The binder covered a largely nonpolar surface of alkaline shock protein 23 from Bacillales, formed by the side of one helix, the end of another and a nearby loop. It was a 65-residue minibinder with two helices. All structures and binding outcomes described here came from computation, not experiment.

Target sequence: MAEETNQGSIRIADDVVAVIAGLAAGKTHGIASMSGGMAEGFAKRVSGKNITKGVQVEVGNLEAAIDLRVIVDYGQPIHKVCRELQQNVKEAVETMTGLHVVEVNVKVDGVHIKETAVQAGNGELR

Starting binder: SNSSAARARLRRQIRPLRRLIREVKAELRAVEKKAGGSKALQARIAELKRNIRILTNLLKELEAQ

In the starting model, binder helix 1 placed Q13, P16, L17 and L20 around target M96, with Q13 also hydrogen bonding to that residue's backbone. Binder L20 and V24 met target L23, and binder E23 formed a salt bridge with target K27. From helix 2, N51, I54, L55 and L58 covered target D15, V16, V19 and I20, while binder R50 reached target I51. Each variant was made from, and compared with, the incumbent, the best design up to that point.

## Variant 1: L17->V and A46->V

With L17->V in helix 1 and A46->V in helix 2, predicted affinity was higher than for the starting design. The shorter valine at 17 still touched target M96, and position 46 had no lasting target contact as either residue. Binder Q13 lost its packing against target M96, and binder L55 lost target I20. These contacts did not explain the gain, and neither substitution could be credited alone. Both were carried forward in the new incumbent.

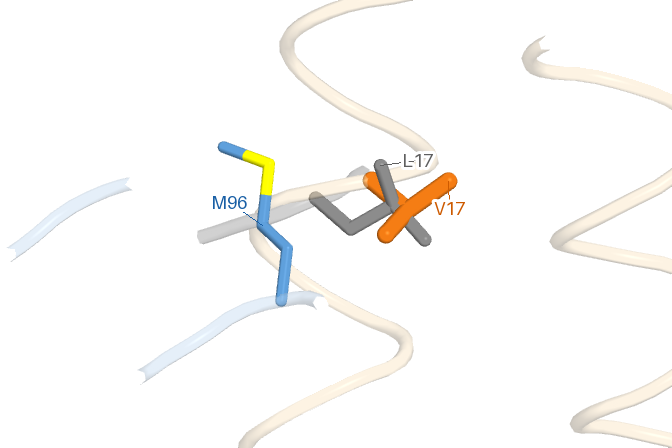
L17->V beside target M96, with the old side chain in gray, the new one in orange and target residues in blue. Only one of the repeated predictions is pictured each time, with dashes for its possible hydrogen bonds; the text counts only contacts that most of the models share.

## Variant 2: P16->A

P16->A, in helix 1, left predicted affinity about the same. Alanine rested against target M96 as proline had, suggesting that a small nonpolar group sufficed. Alanine is generally the better helix former, but that brought no evident advantage, and the incumbent stayed.

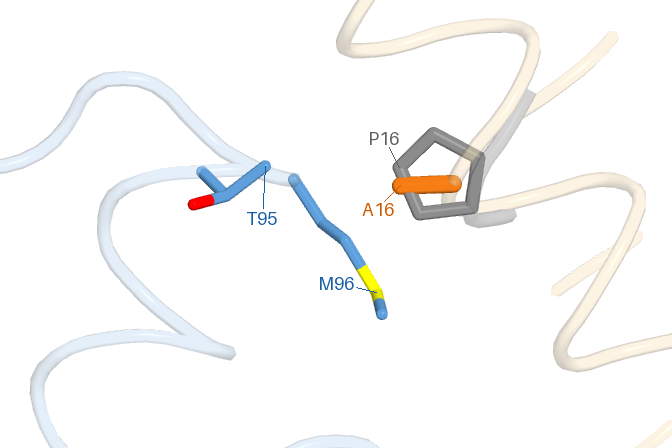
P16->A near target T95 and M96.

## Variant 3: V24->K

The V24->K variant underperformed in silico by a wide margin and was dropped. Valine, in helix 1, had made a nonpolar contact with target L23. Lysine instead formed a salt bridge with target D15, and the binder adopted a different pose. A long, charged side chain probably suited the leucine surface poorly, and the new ion pair did not make up for the original arrangement.

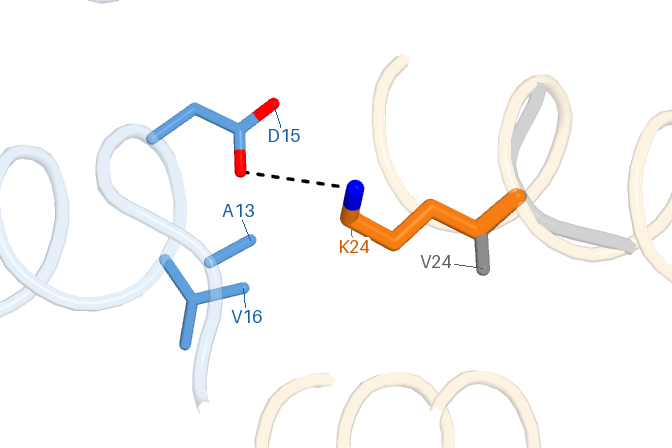
V24->K near target A13, D15 and V16, with the old binder laid onto the new pose.

## Variant 4: L58->F

L58->F, in helix 2, was predicted to boost binding. Leucine had reached only target V16, whereas phenylalanine touched target I12, V16, M96 and T97. Binder Q13 also regained its packing against target M96. The broad ring seemed to fill a mostly hydrophobic space between the two target helices that leucine had only partly occupied. This variant became the incumbent.

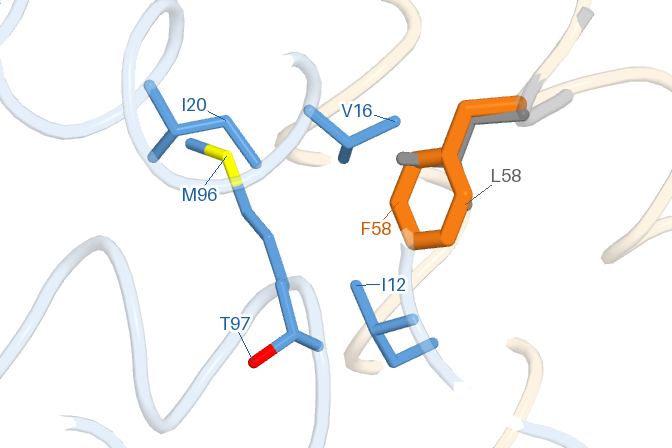
L58->F among target I12, V16, I20, M96 and T97.

## Variant 5: R19->K and N51->Q

Together, R19->K and N51->Q made little difference to predicted affinity. Position 19, in helix 1, kept its positive charge and had no persistent contact with the target. In helix 2, glutamine lay against target V19 just as asparagine had, so the longer amide appeared to fit without adding anything. Neither substitution was kept.

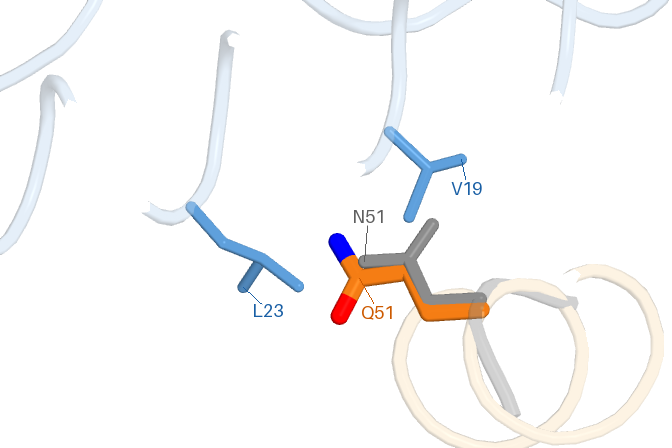
N51->Q near target V19 and L23.

## Variant 6: R50->Q and F58->K

Predicted affinity was far lower with R50->Q and F58->K, both in helix 2, and the pair was discarded. In the incumbent, binder R50 had hydrogen bonded to target T52 and the backbone of target N50, and had leaned against target N50 and I51. Binder F58 had occupied the hydrophobic space beside target V16 and M96. The variant could not be placed reliably on the target, so its contacts were unknown. Burying a charge in place of the ring was a plausible cause, although this comparison alone could not separate the two changes.

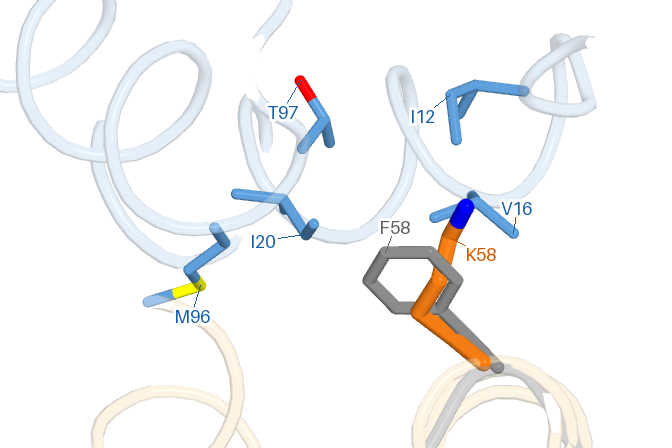
F58->K among target I12, V16, I20, M96 and T97, with the variant laid onto the earlier design's pose.

## Variant 7: V17->A and F58->Q

The combination of V17->A and F58->Q was predicted to diminish binding sharply. Alanine no longer held a contact with target M96, while glutamine kept target V16 but lost I12, M96 and T97. Binder Q13 also lost its hydrogen bond to the target M96 backbone. Both substitutions took nonpolar surface away from the same methionine, so either or both could have been responsible. The incumbent was retained.

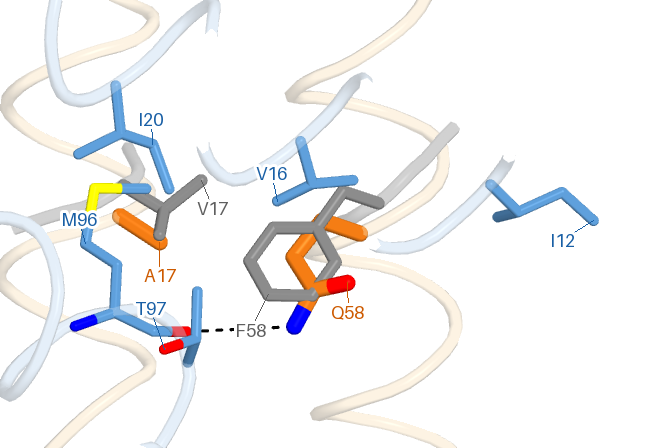
F58->Q and V17->A near target I12, V16, I20, M96 and T97.

## Variant 8: A40->K and F58->Y

A variant carrying A40->K and F58->Y performed about as well as the incumbent in silico and did not replace it. Position 40, in helix 2, stayed clear of the target. Tyrosine kept the contacts with target I12 and V16, but traded packing against M96 and T97 for a hydrogen bond to the M96 backbone. Binder Q13 gained a hydrogen bond to the target T97 backbone. The site apparently tolerated a polar group when it came on an aromatic ring and found a partner.

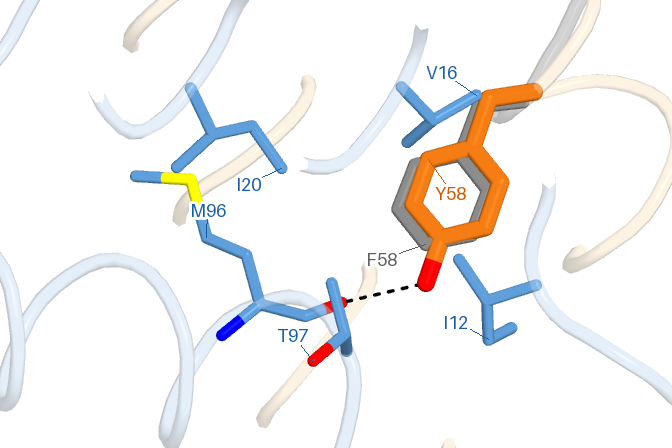
F58->Y among target I12, V16, I20, M96 and T97.

## Variant 9: R50->Q

On its own, R50->Q left predicted binding essentially unchanged, and it was not adopted. Arginine's hydrogen bonds to target N50 and T52 disappeared, and glutamine only grazed target I51. Those bonds evidently contributed little, perhaps because water competes well for polar groups on a loop. The result also pointed to F58->K as the main cause of the loss in variant 6.

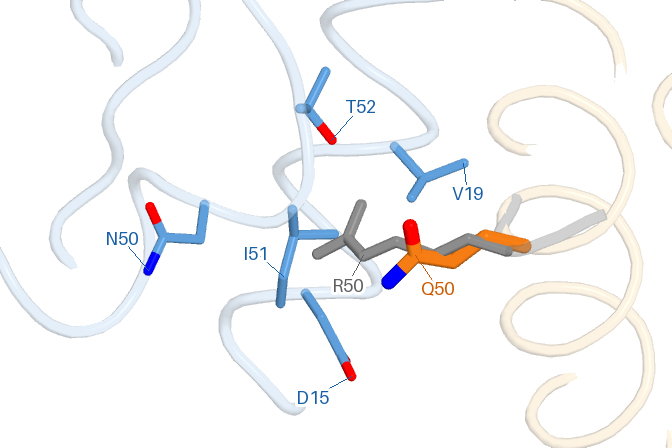
R50->Q near target D15, V19, N50, I51 and T52.

## Variant 10: R50->F

With R50->F, predicted affinity again stayed near that of the incumbent, which remained in place. Phenylalanine gave up arginine's contacts with target N50, I51 and T52 and merely brushed target V19. Unlike the ring at binder position 58, this one seemed to find no hollow to fill.

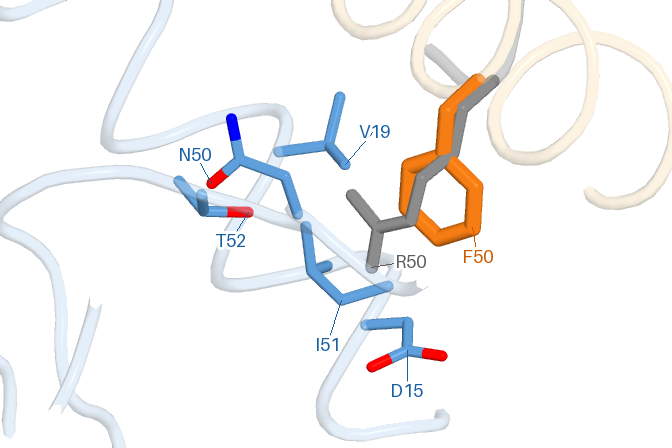
R50->F near target D15, V19, N50, I51 and T52.

## Variant 11: Q13->I and R50->E

Pairing Q13->I with R50->E gave a much lower predicted affinity, and neither was carried forward. Isoleucine touched target M1 and M96, but its side chain could not replace glutamine's hydrogen bond to the M96 backbone. Glutamate made no stable target contact. Since binder position 50 had already tolerated losing its loop contacts, the missing bond at 13 was a reasonable suspect. However, a negative charge at 50 might also have been repelled by target D15.

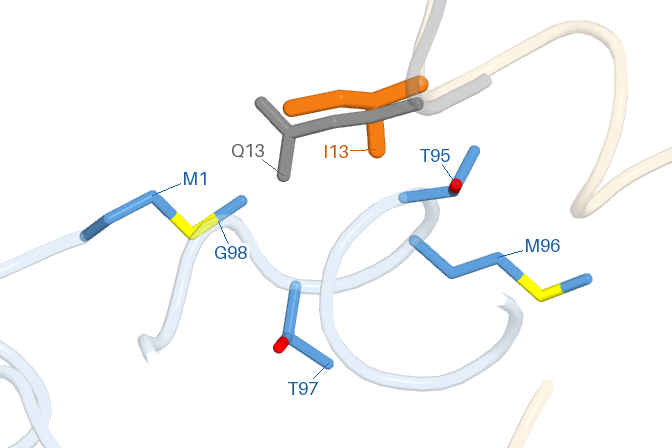
Q13->I near target M1, T95, M96, T97 and G98.

## Variant 12: I54->V

I54->V, in helix 2, had no appreciable effect on predicted affinity. Valine, one methylene smaller, still met target D15, V16 and V19. Either branched nonpolar side chain seemed able to cover this part of the target helix, and the incumbent kept its isoleucine.

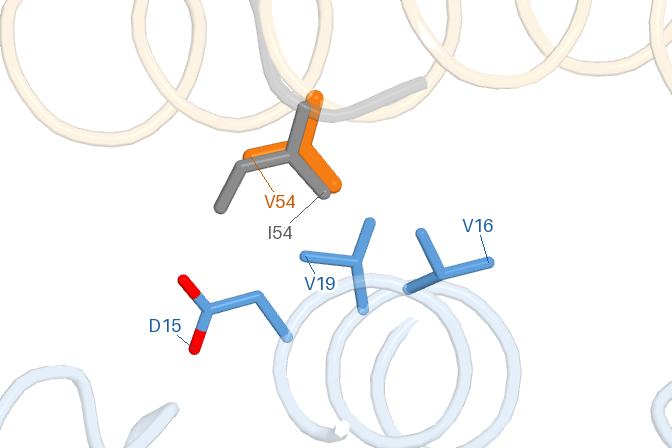
I54->V against target D15, V16 and V19.

## Variant 13: N51->R

N51->R was predicted to diminish binding and was set aside. Asparagine had sat against target V19. In an altered pose, arginine instead touched target M96 and T97 and hydrogen bonded to the T97 backbone. Because glutamine had been tolerated here, the likely difficulty was accommodating arginine's charge or greater length beside the target valine.

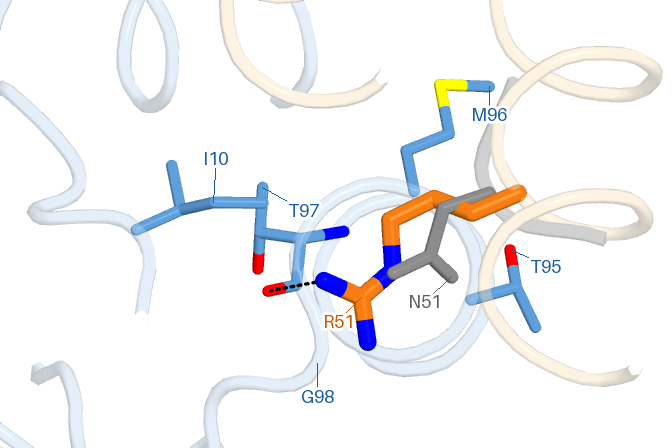
N51->R near target I10, T95, M96, T97 and G98, with the old binder laid onto the new pose.

## Variant 14: Q13->H and L55->I

The variant with Q13->H and L55->I greatly underperformed the incumbent in silico and was rejected. Histidine still touched target M96, but its hydrogen bond went to the backbone of target T95 instead. Isoleucine, in helix 2, kept target V19 and added I20, while binder F58 lost its contact with target M96. Either the rigid imidazole or the beta-branched isoleucine may have disturbed the fit around the methionine.

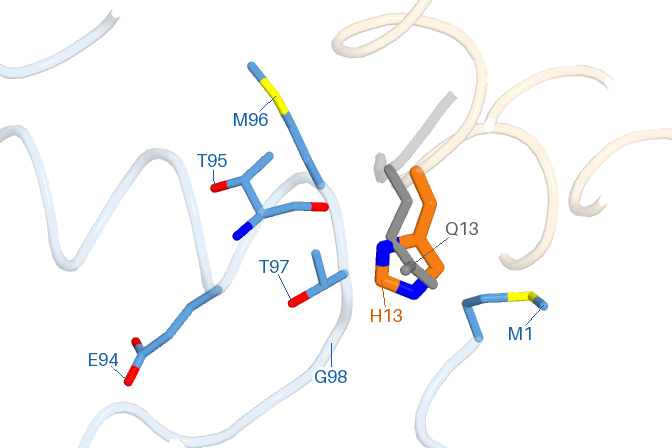
Q13->H near target M1, E94, T95, M96, T97 and G98.

## Variant 15: K34->A and N51->Q

K34->A combined with N51->Q matched the incumbent closely in silico and was not kept. Position 34, in helix 1, engaged the target neither before nor after. Glutamine at 51 again preserved the contact with target V19, and binder Q13 gained a hydrogen bond to the target T97 backbone. As in variant 8, that extra bond came with no evident benefit.

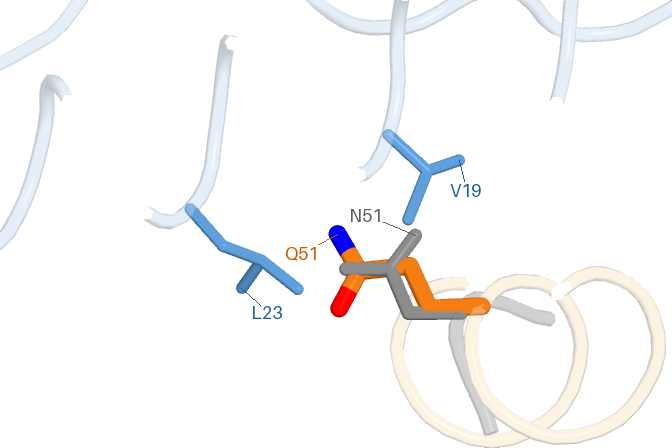
N51->Q near target V19 and L23.

## Variant 16: E47->Q

Predicted affinity hardly moved with E47->Q, in helix 2. Glutamate had made no consistent target contact, and glutamine only just reached target I51. Binder R50 lost its packing against target N50. The result added to the impression that contacts with this loop mattered little, and the incumbent stood.

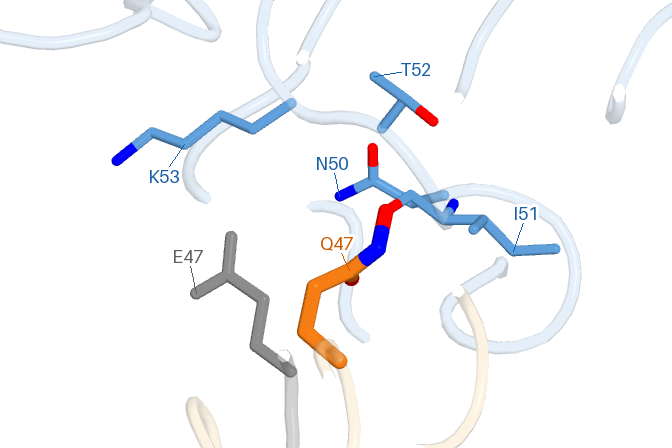
E47->Q near target N50, I51, T52 and K53.

## Variant 17: P16->A and F58->Y

Combining P16->A with F58->Y gave about the same predicted affinity as the incumbent, so neither was adopted. Alanine kept the contact with target M96. Tyrosine touched target V16 and T97 and again hydrogen bonded to the M96 backbone, though it lost phenylalanine's packing against I12 and M96. As in variant 8, the new bond may have offset the lost packing.

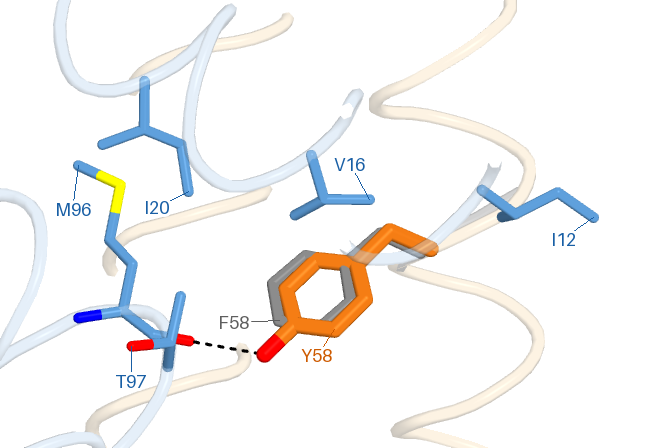
F58->Y among target I12, V16, I20, M96 and T97.

## Variant 18: E47->M and L62->M

With E47->M and L62->M, both in helix 2, predicted affinity was lower, and the incumbent was retained. Position 47 made no lasting target contact, and methionine at 62 only skimmed target M96, as leucine had. Binder Q13 shifted its hydrogen bond from the backbone of target M96 to that of T97. That shift may have mattered, but the contacts at the substituted positions offered no explanation.

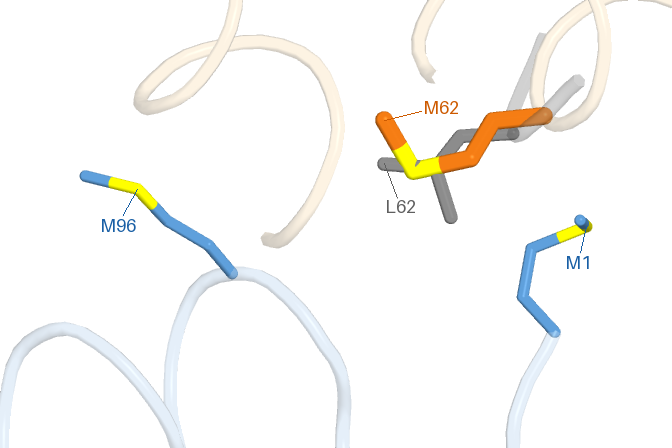
L62->M near target M1 and M96.

## The resulting design

The best design was variant 4, carrying L17->V, A46->V and L58->F. It far outperformed the starting design in silico, and its interface was modelled with confidence.

Final binder: SNSSAARARLRRQIRPVRRLIREVKAELRAVEKKAGGSKALQARIVELKRNIRILTNFLKELEAQ

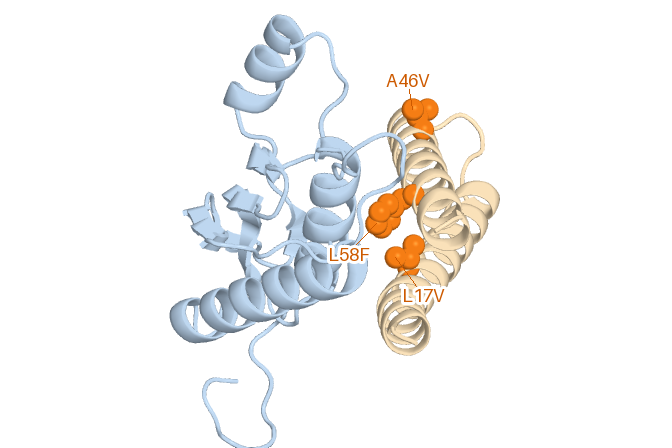
The final complex, with the target in pale blue, the binder in pale orange and the side chains that differ from the start as orange spheres.

## What the target wanted from a binder

The predictions favored a close, mainly hydrophobic fit around target M96 and along target V16, V19 and L23. The clearest preference was for an aromatic residue at binder position 58, where phenylalanine improved on leucine and tyrosine did about equally well. Binder V17 and L20 covered target M96, together with proline or alanine at 16. Binder V24 met target L23, while L55 and isoleucine or valine at 54 covered target V19.

Among the binder's polar residues, the predictions favored a neutral amide at 51 and keeping Q13 bonded to the target M96 backbone. Every variant that lost this bond fared worse, although each carried two substitutions. The salt bridge from binder E23 to target K27 persisted in the final design, but its value was untested. Binder position 50 accepted arginine, glutamine or phenylalanine.

The predictions argued against long, positively charged side chains at binder positions 24, 51 and 58, and against stripping nonpolar surface from 17 and 58 together. Added salt bridges or hydrogen bonds did not compensate when the binder shifted away from its original hydrophobic fit.